Researcher: The target is nucleoid-associated protein E4H34_05265, from Alphaproteobacteria: MREILEQAKQMQQKAADMQRAMADVEVEGAAGGGMVRAVLSGNGVLKRVIIDPSLMKESEREILEDLVVAAHGDAKAKLERRMADEMKELAGKFGLPPGLGI

The starting binder is a nanobody, numbered sequentially along its chain: QVQLVESGGGLVQVGGSLRLSCVVSGSISNLNIIGWYRQAPGKRREMVADIFRGDRTLYAGSVKGRFTISRDNAKKTSYLQMNNVKPEDTGVYYCRLYYGLSYWGQGTQVTVSS

Predicted structure:
Amino acid sequence: MREILEQAKQMQQKAADMQRAMADVEVEGAAGGGMVRAVLSGNGVLKRVIIDPSLMKESEREILEDLVVAAHGDAKAKLERRMADEMKELAGKFGLPPGLGI
Amino acid sequence: QVQLVESGGGLVQVGGSLRLSCVVSGSISNLNIIGWYRQAPGKRREMVADIFRGDRTLYAGSVKGRFTISRDNAKKTSYLQMNNVKPEDTGVYYCRLYYGLSYWGQGTQVTVSS
Repeated sequence: MREILEQAKQMQQKAADMQRAMADVEVEGAAGGGMVRAVLSGNGVLKRVIIDPSLMKESEREILEDLVVAAHGDAKAKLERRMADEMKELAGKFGLPPGLGI
Repeated sequence: QVQLVESGGGLVQVGGSLRLSCVVSGSISNLNIIGWYRQAPGKRREMVADIFRGDRTLYAGSVKGRFTISRDNAKKTSYLQMNNVKPEDTGVYYCRLYYGLSYWGQGTQVTVSS
């Protein structure tokens, strides 16, 4: 009983440390064959948007807007996968089944 | 939960035509931004075509004039009409939906033979 509680505390501490470290991680999403890229921090903050100059025309405005949304969604999906993988690895180190799929 | 399923792939002769379909299911209300990507063995997945709000489209240079992307919002389906296919069009074709997150299908194989 005591060992289980201490292990849970250690896992909680490690998860908190990981969450803090994620602020320094960057994930890049892309859309339109790379014409728009969006970079998110591990905490989900949008850090940068990189836009191909060919989209910098009035006639391309609506496509640019949609590609920014799409690139952001791509980055967010990658971040969510990264977070799930990190949580699965952490659970494995504390003896939890890998199939928990956090 | 959002799920994308491609179909319509197969063997096609050089210069021939093939129509791919991508059916989207789950809690979505639109296909405002949906596209097609492809991947040949040993190569990176590359964009083929995207369709946006207002039916605006973007094509890879290698397929422009030969491929046409479309969608039917009522059927939650996107289509890729492939005409005048070439050997370099061989690969696994994936649809990709941008709906808050980016969602991918499982892929359908297209093989162009002489």

Where does it sit?

Modeller: Structures and binding effects alike are inferred by computation here, not observed. The site runs along a target helix from Glu62 to Glu80 and includes the neighbouring stretch from Ala30 to Met35. The binder's CDR2 covers the early part of the helix, with Phe52 against the target's Ile63, Asp66 and Leu67. Ile33 of CDR1 also meets Asp66, CDR3 covers the later turns, and framework Met47 lies against the target's Gly32 and Gly33. Each variant is compared with the reference, the best design so far.

Researcher: What happens to binding when the binder carries Gly54Arg/Leu101Thr?

Modeller: It is predicted to improve, and this variant becomes the reference. In CDR2, Gly54 has no lasting contact, whereas arginine forms a salt bridge with the target's Glu62. In CDR3, Leu101 rests against the target's Lys76, Ala77 and Glu80, and the smaller threonine stays against Lys76. The binder's Arg53 also gains a salt bridge to Glu65. Positive charge plausibly suits this acidic end of the helix, but neither edit can be credited alone.

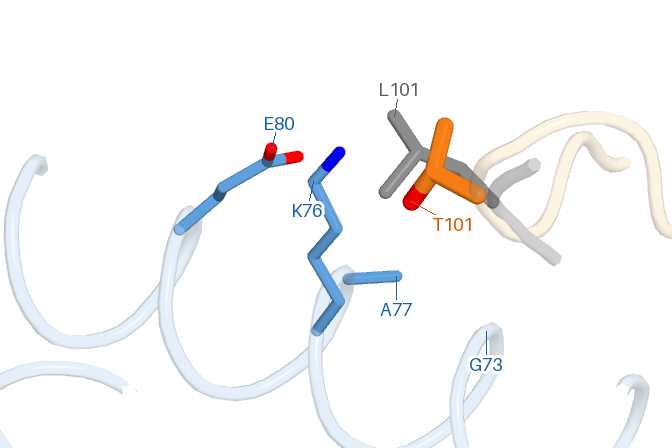
Leu101Thr near the target's Gly73, Lys76, Ala77 and Glu80, with the old side chain gray, the new one orange and target residues blue. Throughout, dashed lines are the polar contacts of just the one model drawn; the text counts only contacts that most of the models share.

Researcher: Is the binder improved by Leu58Phe?

Modeller: It appears not; predicted binding worsens, so the reference stands. Leu58, in CDR2, touches the target's Ile63 and Leu67. Phenylalanine keeps those and reaches Gly32 and Met35, but the binder's Met47 loses Gly32, and its Ser102 loses a backbone hydrogen bond to Gly73. The ring may gain its contacts by nudging the rest of the binder out of place.

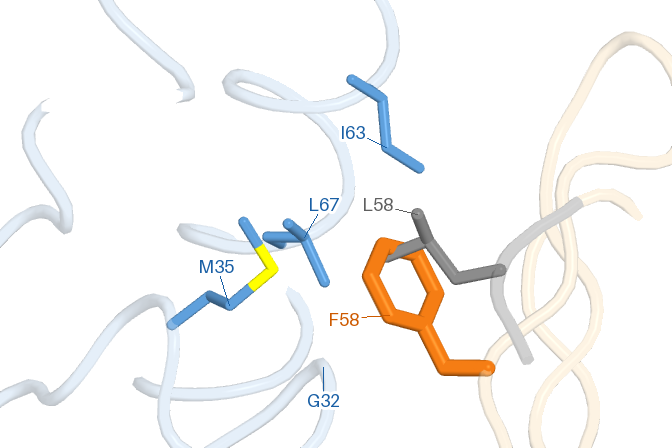
Leu58Phe among the target's Gly32, Met35, Ile63 and Leu67.

Researcher: After Tyr98Ile, does the binder hold the target more or less avidly?

Modeller: Much more avidly, the prediction suggests, and this is the new reference. Tyr98, in CDR3, rests only on the target's Ala70, while isoleucine settles against Val69, Ala70 and Gly73. The binder's Ile33 also reaches Ala70, and its Leu58 reaches Met35. Alanine and glycine leave a shallow, nonpolar patch on the helix, which a compact branched side chain probably fits better than a long aromatic one.

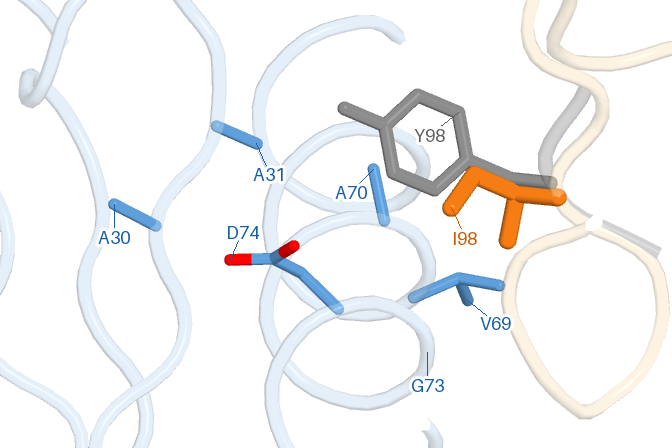
Tyr98Ile with the target's Ala30, Ala31, Val69, Ala70, Gly73 and Asp74.

Researcher: How would you characterise the impact of Ile33Arg/Thr101His on the bound state?

Modeller: The modelled bound state is destabilised, and neither edit is kept. Arg33 gains a salt bridge to the target's Asp66 but gives up isoleucine's contact with Ala70. In the reference, Thr101 touches the target's Lys76 and hydrogen-bonds to Glu80 and the backbone of Ala77. Histidine retains the Glu80 bond and leans on Ala77, without the backbone bond or Lys76. The added charge pair apparently fails to offset these losses.

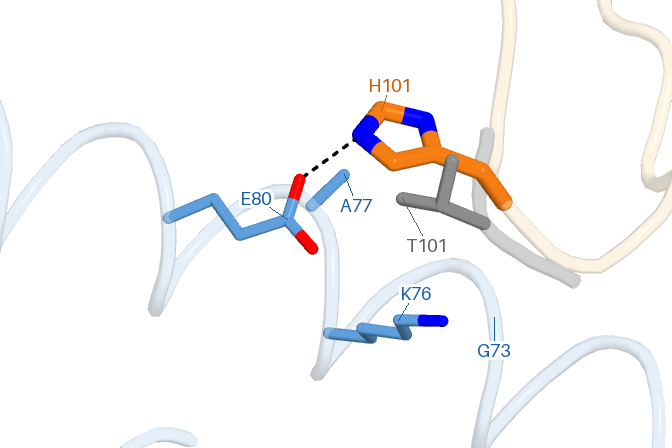
Thr101His beside the target's Gly73, Lys76, Ala77 and Glu80.

Researcher: What does Leu58Ser do to binding?

Modeller: Predicted binding deteriorates sharply, and leucine stays. It covers the target's Met35, Ile63 and Leu67, whereas the serine variant cannot be placed reliably on the target. Serine is presumably too short and polar for that hydrophobic cluster. With phenylalanine also worse, the position seems to favor a medium-sized nonpolar residue.

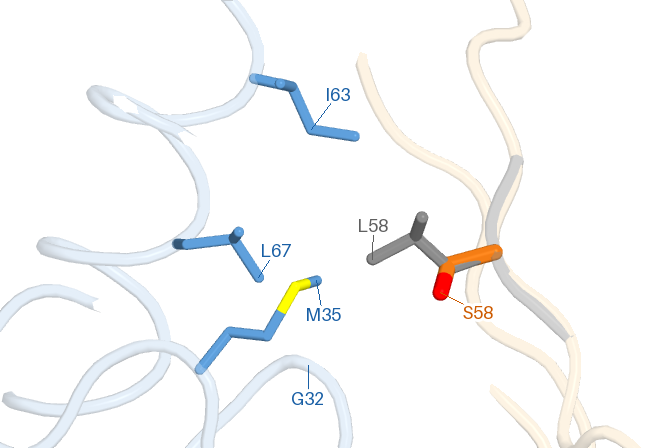
Leu58Ser, with the variant laid onto the earlier design's pose, near the target's Gly32, Met35, Ile63 and Leu67.

Researcher: Does Phe52Tyr/Ile98Tyr make a better binder?

Modeller: It appears not; predicted binding is far worse, and the reference holds. Tyr52 meets the target's Ile63, Asp66 and Leu67 just as phenylalanine does. Tyr98 keeps Ala70 but loses Val69 and Gly73, and the binder's Leu58 comes away from Leu67. Undoing the favorable edit at 98 could explain much of the decline, so the effect of the extra hydroxyl at 52 is unclear.

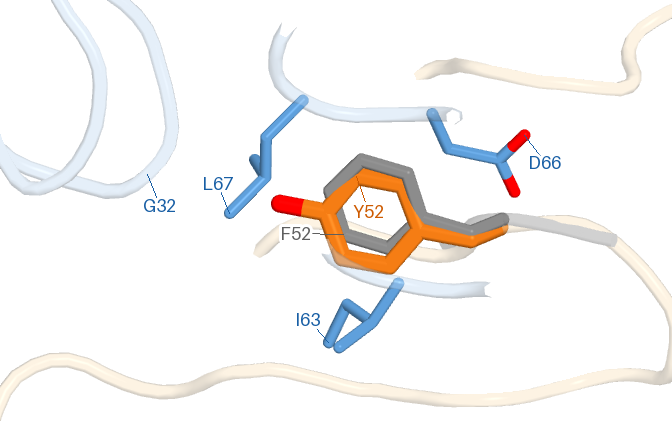
Phe52Tyr with the target's Gly32, Ile63, Asp66 and Leu67.

Researcher: With Phe52Leu/Ser102Gly, is the target bound more or less avidly?

Modeller: More avidly, by prediction, and both edits enter the reference. Leu52 covers the same Ile63, Asp66 and Leu67 of the target with less bulk. Gly102, in CDR3, gives up serine's side-chain hydrogen bonds to the target's backbone at Gly73 and Asp74, but keeps the backbone-to-backbone bond with Gly73. The binder's Met47 regains Gly32 and Gly33, and its Arg96 regains a hydrogen bond to the backbone of Ala30. Smaller residues may let the surfaces settle together, though their separate contributions are unknown.

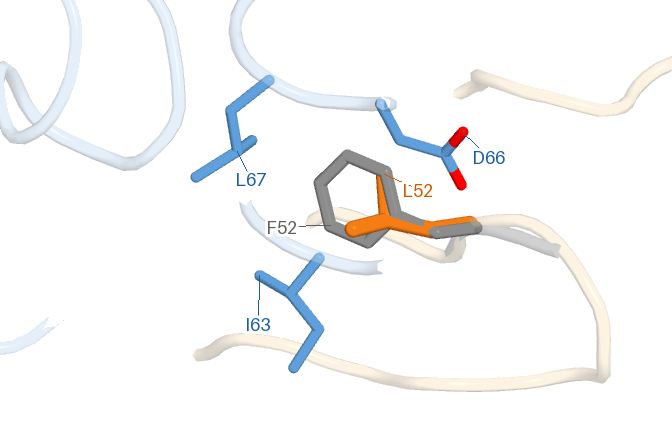
Phe52Leu against the target's Ile63, Asp66 and Leu67.

Researcher: How does Gly100Pro/Thr101Ser affect the bound state?

Modeller: It is computed to be strongly destabilised, so both edits are dropped. Gly100, in CDR3, only grazes the target's His72, Gly73 and Lys76, and proline makes no lasting contact. Ser101 lies against Gly73, without threonine's hold on Lys76, Ala77 and Glu80. The binder's Ile33 and Ile98 both lose Val69. Proline restricts the backbone and may reshape the loop, but serine could also be responsible.

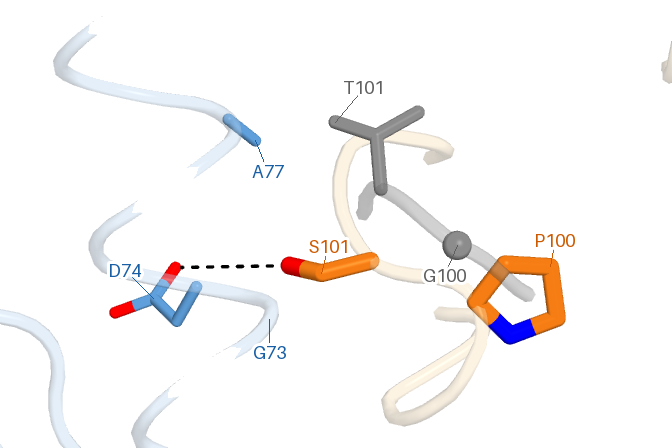
Gly100Pro/Thr101Ser, with the old binder laid onto the new pose, near the target's Gly73, Asp74 and Ala77.

Researcher: What happens to binding with Asp50Glu/Arg96Lys?

Modeller: It is expected to deteriorate greatly, leaving the reference unchanged. Asp50, in CDR2, just brushes the target's Gly32, and the longer glutamate hydrogen-bonds to that residue's backbone. In CDR3, Lys96 keeps arginine's salt bridge with the target's Asp74 but not its bond to the backbone of Ala30. The binder's Ile98 also loses Val69 and Gly73. Both charges are preserved, so shape probably matters: arginine's broad tip can span two partners more readily than lysine's.

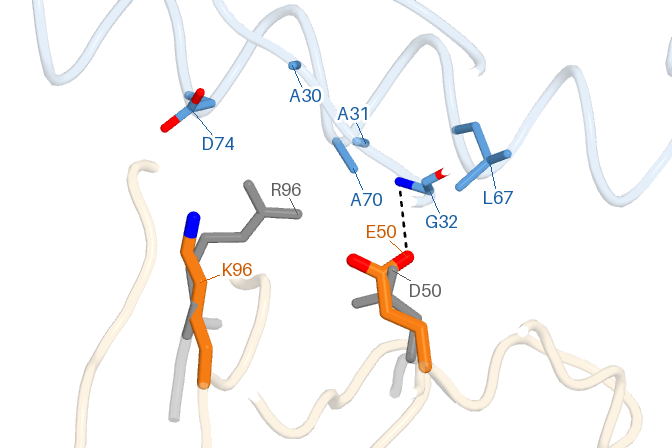
Asp50Glu/Arg96Lys with the target's Ala30, Ala31, Gly32, Leu67, Ala70 and Asp74.

Researcher: Is the binder improved by Ile33Phe/Thr101Ser?

Modeller: It appears not; modelled binding is much worse, and the reference stays. Phe33 meets the target's Asp66 and Val69 as isoleucine does, but the binder's Ile98 loses Val69 and Gly73. Ser101 merely skims the target's Ala77 and Glu80, without threonine's hydrogen bonds. The ring may crowd the helix, or serine may anchor the loop less well for lack of threonine's methyl group.

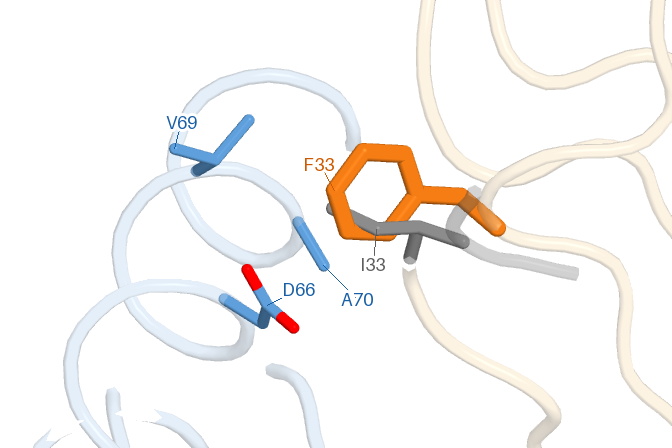
Ile33Phe beside the target's Asp66, Val69 and Ala70.

Researcher: After Arg96Gly/Ile98Met, is binding more or less avid?

Modeller: Far less avid, the prediction indicates, and neither edit is carried forward. Glycine removes the binder's links from position 96 to the target's Ala30 and Asp74. Met98 makes only faint contact with Val69, Ala70 and Gly73, where isoleucine sits firmly. The unedited Thr101 also loses Lys76, Ala77 and Glu80, which suggests that the CDR3 contacts support one another.

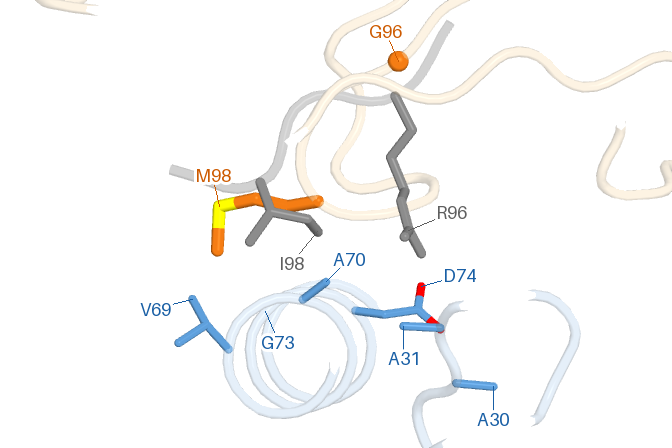
Arg96Gly/Ile98Met with the target's Ala30, Ala31, Val69, Ala70, Gly73 and Asp74.

Researcher: What is the impact of Ile33Tyr on the bound state?

Modeller: It is predicted to be severely destabilised, so isoleucine remains. Ile33 nestles against the target's Asp66 and Val69, but with tyrosine no dependable bound arrangement emerges. Because this edit comes alone, the loss belongs to position 33. Too much bulk against the helix is a plausible reason, consistent with the arginine and phenylalanine variants.

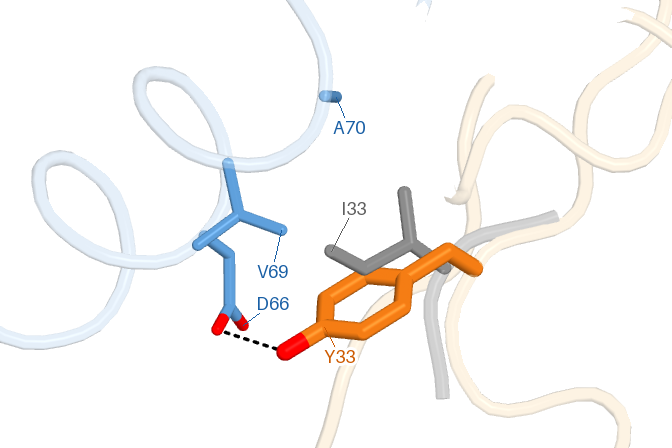
Ile33Tyr near the target's Asp66, Val69 and Ala70.

Researcher: How does binding respond to Leu52Ile/Gly100Ser?

Modeller: It is predicted to fall steeply, and the reference is retained. Leu52 lies against the target's Ile63, Asp66 and Leu67, and Gly100 passes close to His72, Gly73 and Lys76. The variant has no trustworthy placement, so there are no new contacts to explain the result. Isoleucine branches closer to the backbone than leucine, and serine adds a side chain where space may be scarce; either could interfere.

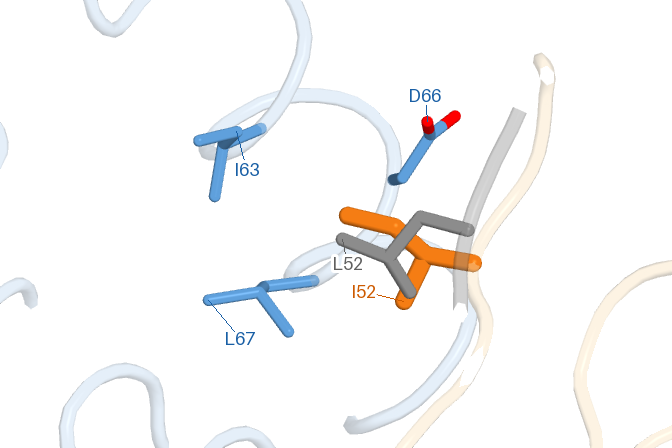
Leu52Ile near the target's Ile63, Asp66 and Leu67.

Researcher: Does Ile98Tyr/Thr101Ser improve the binder?

Modeller: It appears not; computed binding worsens greatly, and both edits are set aside. Tyr98 again touches only the target's Ala70, giving up Val69 and Gly73. Ser101 trades threonine's hydrogen bonds for glancing contact with Gly73, Ala77 and Glu80. The binder's Ile33 also loses Val69, and its Leu52 loses Asp66, so the disturbance seems to spread along the helix.

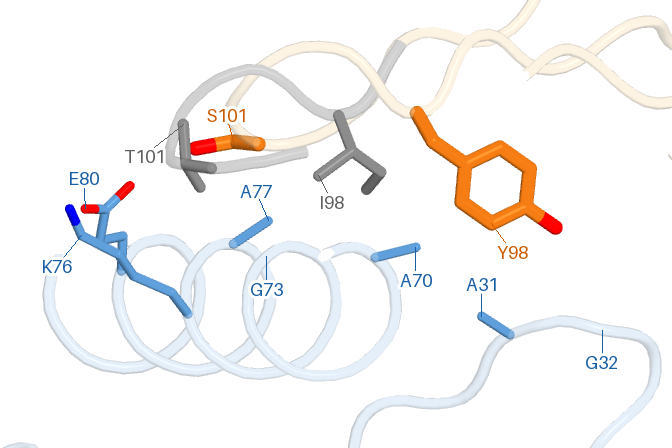
Ile98Tyr/Thr101Ser with the target's Ala31, Gly32, Ala70, Gly73, Lys76, Ala77 and Glu80.

Researcher: Does Leu52Tyr/Ile98Tyr leave binding more or less avid?

Modeller: Much less avid, according to the prediction, so the reference stands. Tyr52 preserves leucine's contacts with the target's Ile63, Asp66 and Leu67, while Tyr98 is again confined to Ala70. The binder's Leu58 loses Leu67, and its Arg96 and Thr101 lose their hydrogen bonds to the target's backbone. The rings may prop the surfaces apart, although tyrosine at 52 cannot be judged separately from tyrosine at 98.

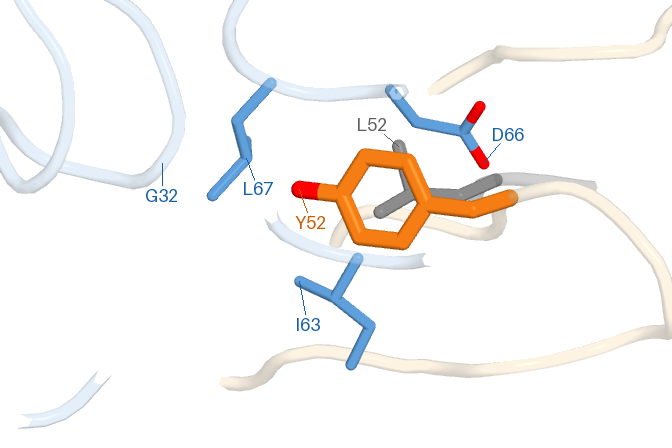
Leu52Tyr with the target's Gly32, Ile63, Asp66 and Leu67.

Researcher: How would you characterise the bound state with Arg54Lys/Ile98Met?

Modeller: It is greatly destabilised in the model, and neither edit is adopted. Lys54 hardly reaches the target's Glu62, with which arginine forms a salt bridge. Met98 touches Ala31 and Ala70 instead of Val69, Ala70 and Gly73. The whole binder shifts, taking its Ile33 off Val69 and its Leu52 off Asp66. Similar charge and hydrophobicity apparently do not ensure the same fit.

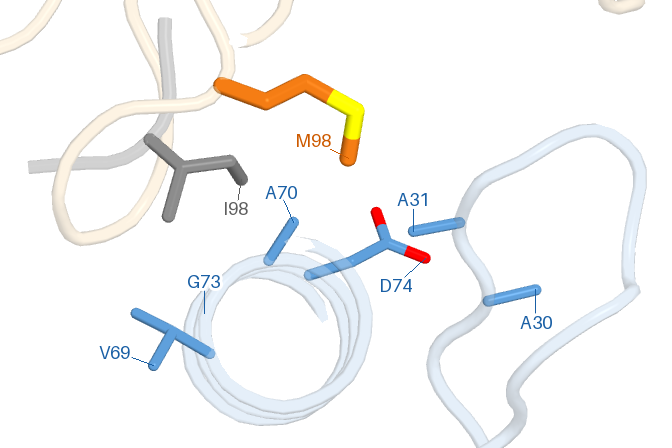
Ile98Met with the target's Ala30, Ala31, Val69, Ala70, Gly73 and Asp74.

Researcher: What happens to binding when the binder carries Ile33Val/Thr101Ser?

Modeller: Predicted binding deteriorates sharply, and the reference is unchanged. Each edit removes just one carbon, at position 33 beside the target's Asp66 and Val69, and at 101 beside Lys76, Ala77 and Glu80. Yet the variant finds no convincing position on the target, so contacts cannot show which edit matters. Both side chains may need their full size to fit closely.

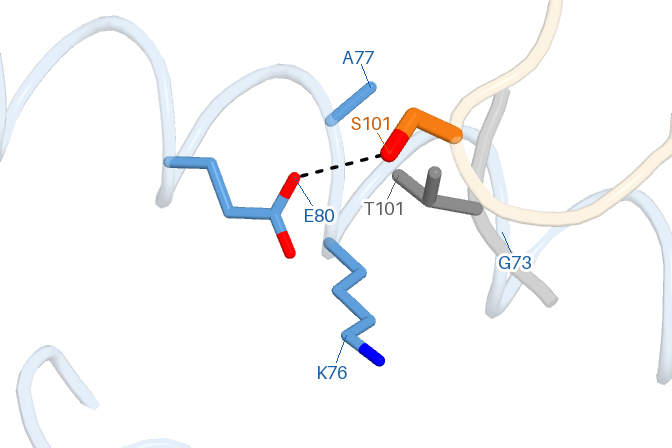
Thr101Ser near the target's Gly73, Lys76, Ala77 and Glu80.

Researcher: Which design is best overall?

Modeller: The one carrying Phe52Leu/Gly54Arg/Tyr98Ile/Leu101Thr/Ser102Gly, predicted to bind far better than the start, with a confidently modelled interface: QVQLVESGGGLVQVGGSLRLSCVVSGSISNLNIIGWYRQAPGKRREMVADILRRDRTLYAGSVKGRFTISRDNAKKTSYLQMNNVKPEDTGVYYCRLIYGTGYWGQGTQVTVSS

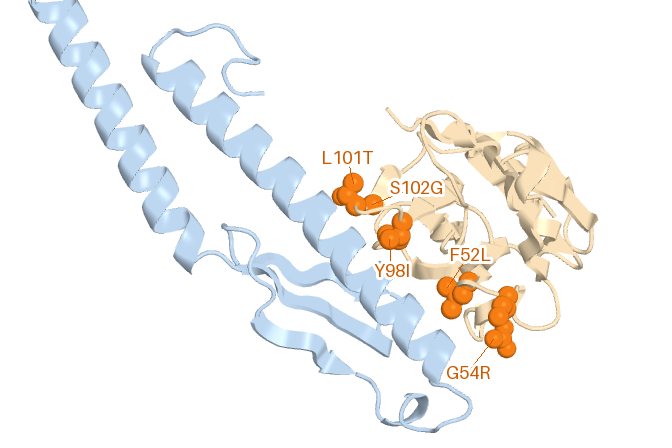
The whole final complex, with the target pale blue, the binder pale orange and the side chains that differ from the start as orange spheres.

Researcher: What does this target want from a binder?

Modeller: The predictions favor closely fitted aliphatic side chains along the helix. The binder's Ile98 covers the target's Val69, Ala70 and Gly73, and its Leu58 covers Met35 and Leu67; both preferences rest on single edits. Ile33 and Leu52 complete that surface around the target's Asp66, and Met47 covers Gly32 and Gly33.

Around this core, they favor arginines at binder positions 53, 54 and 96, paired with the target's Glu65 and Asp66, Glu62, and Asp74 respectively. Thr101 supplies hydrogen bonds to the target's Ala77 and Glu80, with glycines at 100 and 102 lying close to the helix.

They disfavor tyrosine at 33 or 98, and phenylalanine or serine at 58. Serine at 101, methionine at 98, lysine in place of arginine and replacements for Gly100 also look best avoided, though these appear only alongside other edits. Against this target, an added contact seems worthwhile only if the rest of the interface stays seated.